Reshaping a minibinder against a Clostridium serine kinase

A phenylalanine on one of the target's helices marks the center of this site, with a methionine and a cysteine beside it. The target is a serine kinase from Clostridium, possibly a single domain of it, and the binder is an 81-residue miniprotein.

Target sequence: MIKRKIKSMTTKDVQKFNRLCCNYPGNIDLAQERYLVDAKSIMGIFCLDMEKPIYIQTEDNKNFETYFKEFIEEER

Starting binder sequence: GSYVRFRVRIDDDEEIEVYSSVWALARELVLYAKERGFRDDKEKVTMVIKVLKRILKQVDGDDAEIIEELIELFEDILEEL

Structure prediction before any mutation:
Amino acid sequence: MIKRKIKSMTTKDVQKFNRLCCNYPGNIDLAQERYLVDAKSIMGIFCLDMEKPIYIQTEDNKNFETYFKEFIEEER
Amino acid sequence: GSYVRFRVRIDDDEEIEVYSSVWALARELVLYAKERGFRDDKEKVTMVIKVLKRILKQVDGDDAEIIEELIELFEDILEEL
């Protein structure tokens, strides 16, 4: 199971991010506090508070980093 | 982070407070559309755009520019649905 914090996004970034999620092979979710939303649903993404930490959550996949490197916040 | 703070009428008997950020506004409108019971995202996004256009008539200056950016965003989303 992969769970990675995503960077703050502009409104244009969110649309680009959602497009990547829609093309991603496999289920991919956004986790925030108690909420878990399907990242392939653009309306689901907007239900989250984009000004608070959001984590991308998905099954292990060797191609994950290649797809999402631009959006992943670097860890300490 | 652009901030918007005002109260607007979005329906004959409903007003919303527009929050301190573009994200808070977008989230409020999406939640509003979901509460209306629309069955697909195309209808929900259409409602969001309609409300944004109503808000645009009630604001000016930098606030109007923020609303126009959101309209453009959701219109692009609608075309993909």

All structures and changes in binding described here come from computation, not experiment.

In the starting model, binder helices 1 and 3 surround target Phe46, while helix 2 lies against target Met43. Each variant is built on the running best, initially this design, and compared with it.

1. W23R is predicted to be strongly deleterious. Trp23, in binder helix 1, rests against target Thr10, Thr11, Val14, Phe46 and Met50, whereas the arginine variant cannot be placed on the target with confidence. A flexible, charged side chain is probably a poor replacement for a broad ring in this largely nonpolar patch. The starting design stays.

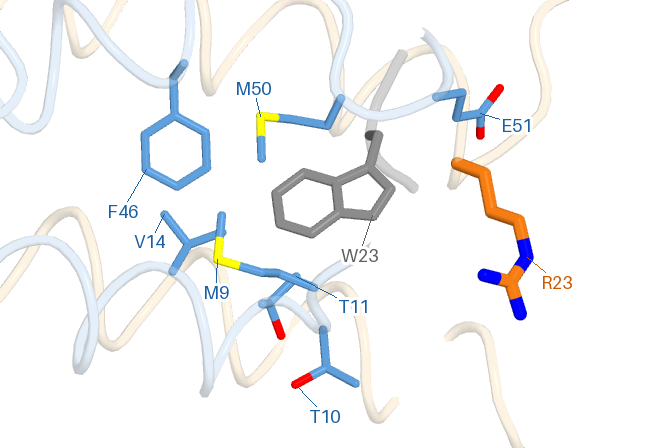
W23R laid onto the earlier pose, with the old side chain gray, the new one orange and target residues, including Val14, Phe46 and Met50, blue. Here and below, any dashes link polar atoms that lie close in one sampled model; a bond that most other predictions lack is treated as absent in the text.

2. D41E brings a large predicted gain. Both acids touch target Met43 from binder helix 2, so the local contacts do not explain it. Elsewhere, binder Trp23 gains contact with target Ile45 and a hydrogen bond to the target's Leu48 backbone, while a few other contacts lapse. The longer side chain may let the binder settle differently. This variant becomes the running best.

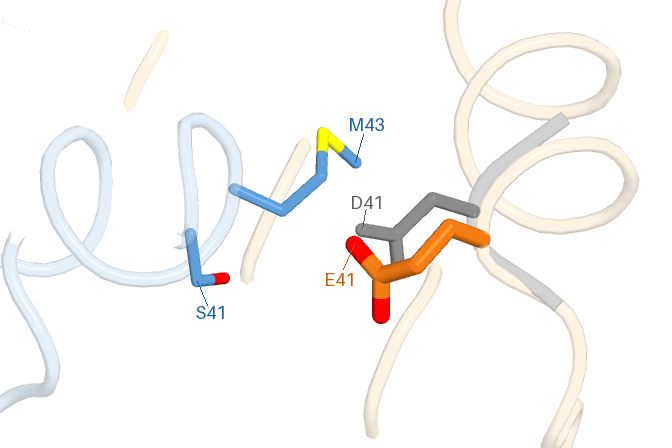
D41E beside target Ser41 and Met43.

3. Together, Y19E and K44I are predicted to improve binding. Position 19, in binder strand 2, has no lasting target contact either way. In helix 2, Ile44 packs against target Met43, which the lysine only grazes, and binder Glu41 now hydrogen-bonds to target Ser41 and the Met43 backbone. Better nonpolar packing is a plausible cause, although neither substitution is tested alone. Both are carried forward.

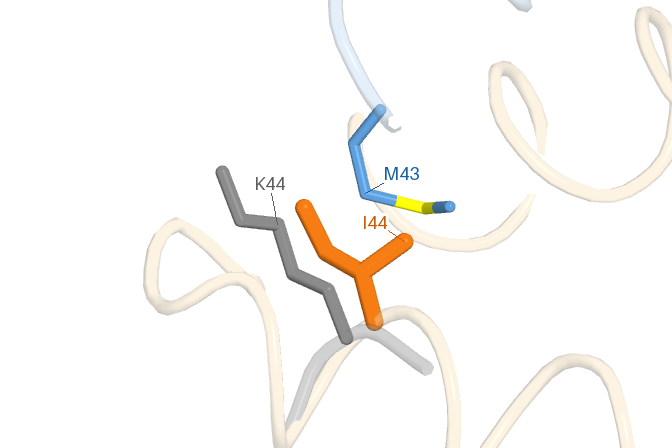
K44I next to target Met43.

4. V22E is predicted to be neutral. In binder helix 1, the valine's packing against target Thr11 gives way to a hydrogen bond with it and a salt bridge with target Lys12. These bonds may only repay the cost of stripping water from the carboxylate. The running best is unchanged.

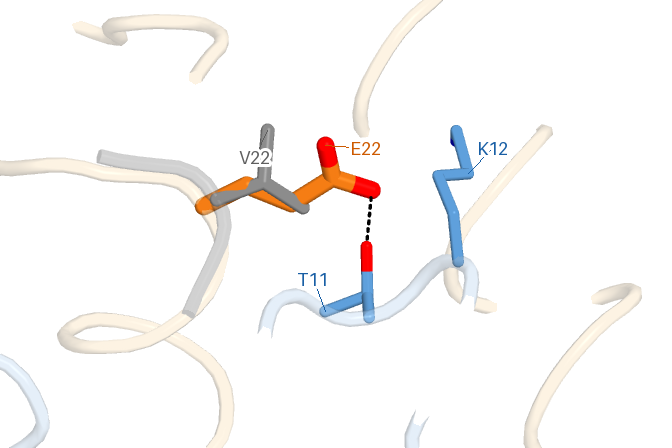
V22E with target Thr11 and Lys12.

5. D40S makes essentially no difference to predicted binding. Neither side chain keeps in touch with the target from this binder loop, which probably explains the tolerance. Asp40 stays.

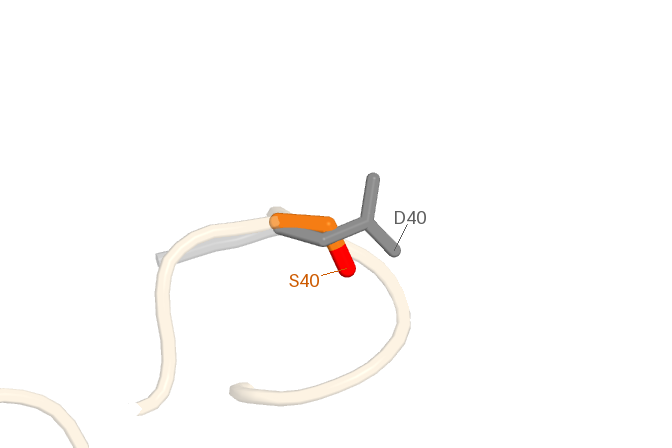
D40S, with no target residue near enough to be drawn.

6. D76S is computed to be neutral. Asp76, in binder helix 3, only brushes target Gln15, while serine hydrogen-bonds to it. Water may serve the glutamine about as well, and the substitution is not kept.

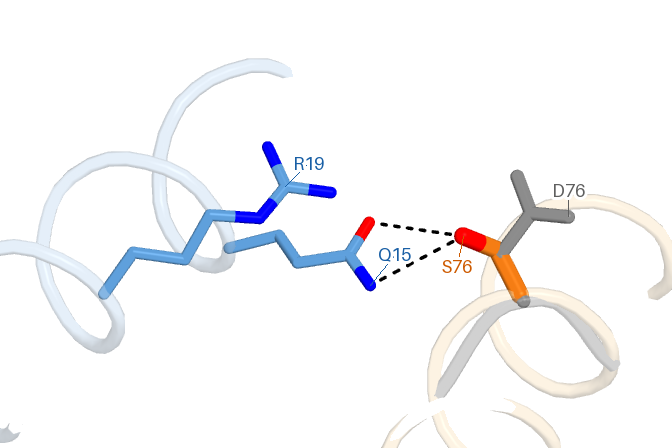
D76S near target Gln15 and Arg19.

7. Combining W23R with T46R gives a large predicted loss. Binder Arg23 hydrogen-bonds to target Ser8 and the Met9 backbone, but of the tryptophan's packing partners it retains only Met50. Binder position 46, in helix 2, makes no stable contact before or after. Since W23R alone is also strongly unfavorable, the missing ring is the likely cause. Neither substitution is kept.

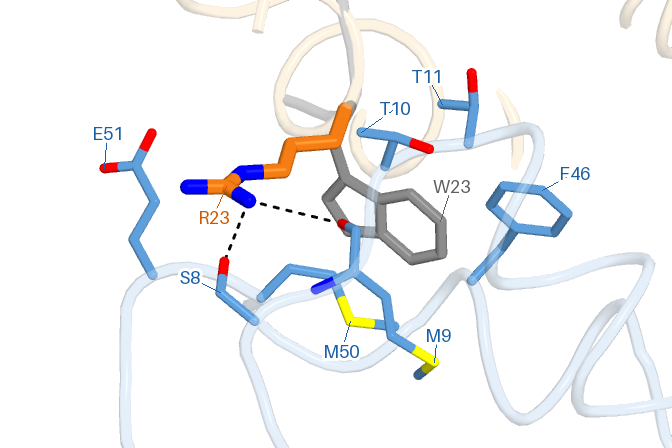
W23R among target Ser8, Met9, Phe46 and Met50.

8. V22G is predicted to impair binding. Glycine scarcely reaches target Thr11, and binder Glu41 loses its bond to the target's Met43 backbone. Because glutamate is tolerated here, the position seems to need a side chain, though not necessarily a nonpolar one, perhaps to cover Thr11 or steady the helix. Val22 remains.

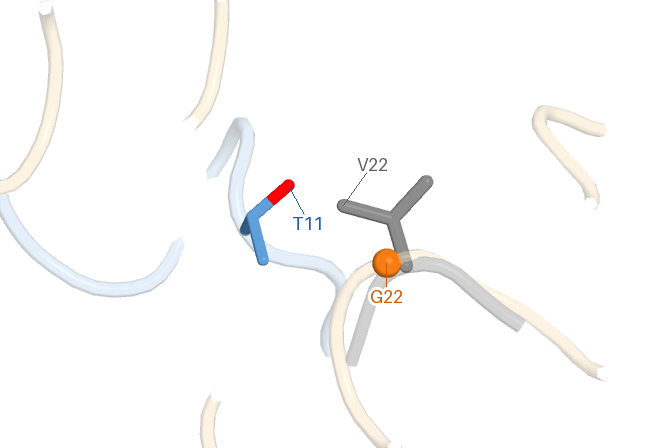
V22G opposite target Thr11.

9. The pair D11S and W23R is computed to be highly unfavorable. Asp11, in binder strand 1, has no regular target contact to lose, whereas Trp23 has many, and the variant yields no reliable binding mode. Removing the tryptophan is probably enough to account for this, and both substitutions are dropped.

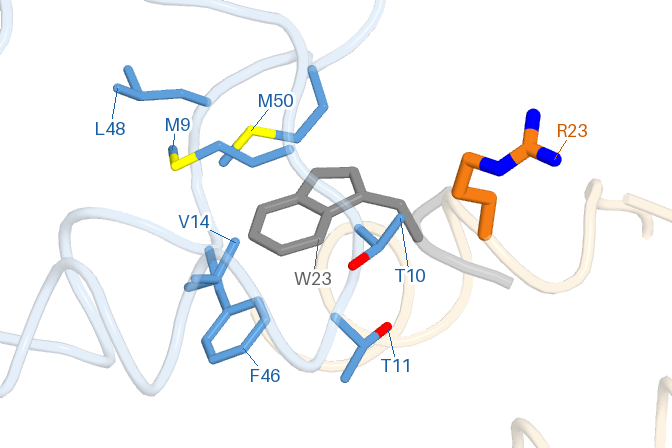
W23R with target Val14, Phe46, Leu48 and Met50.

10. W23R with D76S is far inferior by the score. Binder Ser76 again bonds to target Gln15, and Arg23 again trades most of the ring's packing for bonds to target Ser8 and Met9. As D76S alone is neutral, the arginine appears responsible. The running best stands.

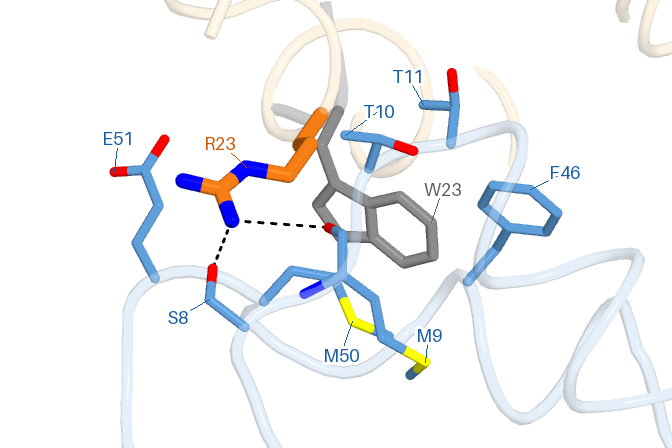
W23R near target Ser8, Met9, Thr11 and Met50.

11. E41V and L73D together are predicted to impair binding severely. Valine cannot make the side-chain hydrogen bonds of binder Glu41, and aspartate puts a charge where Leu73, in helix 3, lies against target Thr11 and Gln15. No dependable model of the complex emerges, and the two effects cannot be separated. Neither is retained.

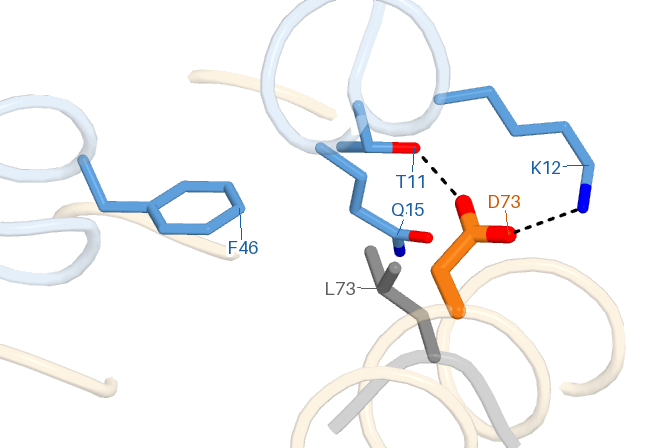
L73D with target Thr11, Lys12, Gln15 and Phe46.

12. L73S causes a large predicted loss. Serine hydrogen-bonds to target Thr11 but gives up the leucine's packing, and neighboring binder Phe74 loses touch with target Met43. Nonpolar bulk here may help seat helix 3, even against polar partners. Leu73 stays.

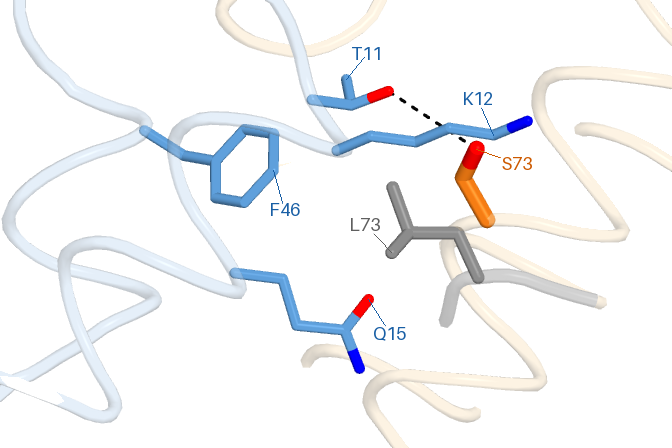
L73S beside target Thr11 and Gln15.

13. E41Y is computed to be unfavorable. Tyrosine still bonds to target Ser41 and touches Met43, but the bond to the Met43 backbone disappears, as does binder Phe74's contact with that residue. A slim carboxylate probably accepts a backbone hydrogen bond here more readily than a bulky phenol. Glu41 is retained.

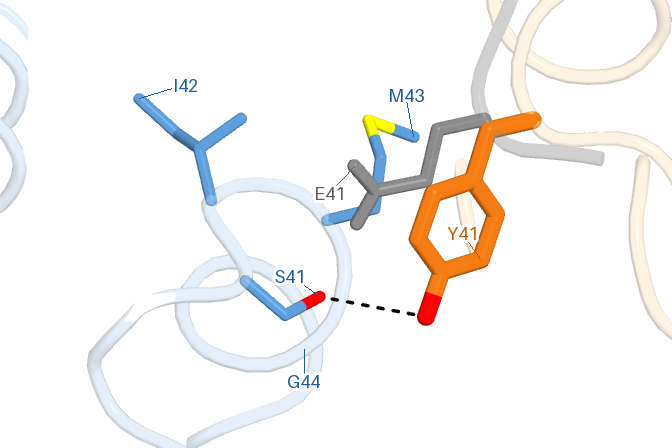
E41Y alongside target Ser41, Ile42, Met43 and Gly44.

14. A26T with E41D is predicted to be strongly deleterious. Thr26, in binder helix 1, meets target Phe46 as alanine does, while Asp41 bonds to the backbone of target Ile42 instead of Met43. Binder Arg27 loses its contacts with target Phe46, Leu48 and Asp49. Undoing the favorable D41E probably contributes, and threonine may add crowding, but its share is unknown. Both are discarded.

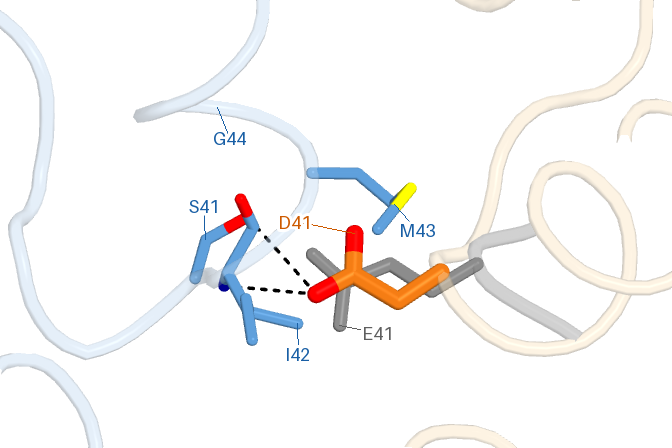
E41D facing target Ser41, Ile42 and Met43.

15. I44V leaves predicted binding about the same. Both branched, nonpolar side chains rest on target Met43, so the extra carbon of isoleucine seems dispensable. The running best keeps Ile44.

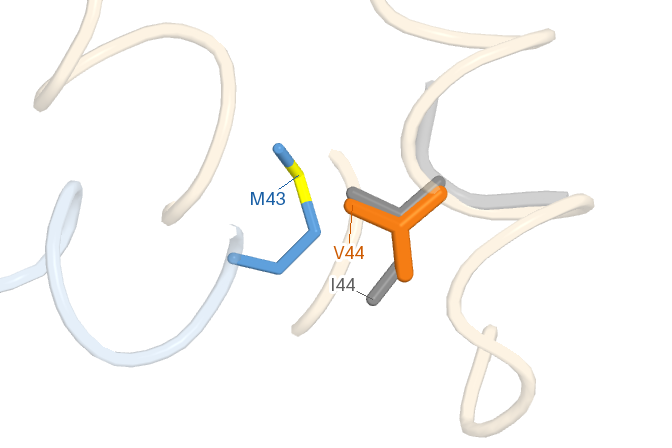
I44V adjacent to target Met43.

16. For L73H, the predicted loss is large. Histidine hydrogen-bonds to target Thr11 and leans on Lys12, but the leucine's packing against Thr11 and Gln15 is gone. Binder Leu70 and Phe74 also part from target Thr11 and Met43, respectively. Taken with the serine result, this suggests that size without leucine's shape and nonpolar character is insufficient. The substitution is rejected.

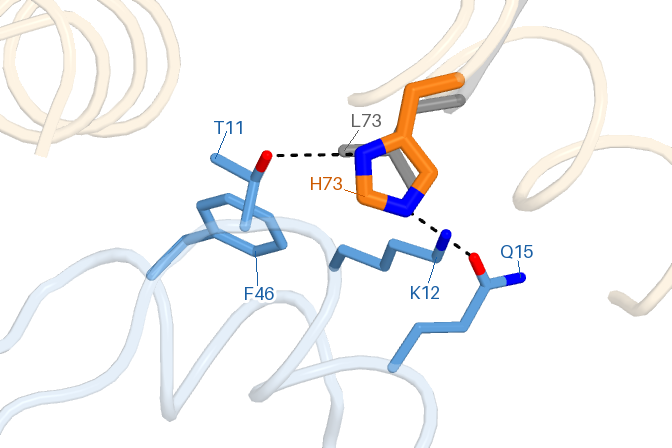
L73H among target Thr11, Lys12 and Gln15.

The overall best is variant 3, which carries Y19E, D41E and K44I. It shows a large predicted gain over the start, and its interface is modelled with confidence.

Final binder sequence: GSYVRFRVRIDDDEEIEVESSVWALARELVLYAKERGFRDEKEIVTMVIKVLKRILKQVDGDDAEIIEELIELFEDILEEL

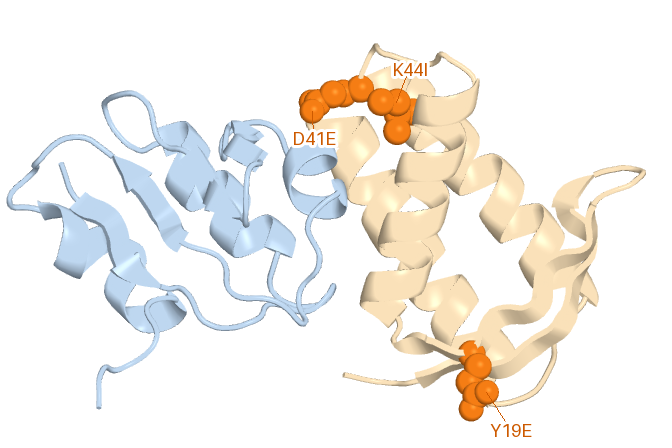
The final complex, with the target pale blue, the binder pale orange and the side chains that differ from the start as orange spheres.

The predictions favor a binder with tryptophan at position 23, spread across target Val14, Ile45, Phe46 and Met50 and bonded to the Leu48 backbone. They also favor leucine at 73, against target Thr11 and Gln15, and glutamate at 41, reaching target Ser41 and the Met43 backbone. Isoleucine or valine suits binder position 44, and valine or glutamate suits 22. In the final model, binder Ala26, Arg27, Val30, Phe74 and Ile77 enclose target Phe46, although none is varied alone.

The predictions argue against arginine at binder position 23, polar residues at 73, aspartate or tyrosine at 41, and glycine at 22. New polar bonds from positions 22 and 76 bring no clear computed benefit, and at 23 and 73 the predictions consistently favor keeping nonpolar packing over exchanging it for hydrogen bonds.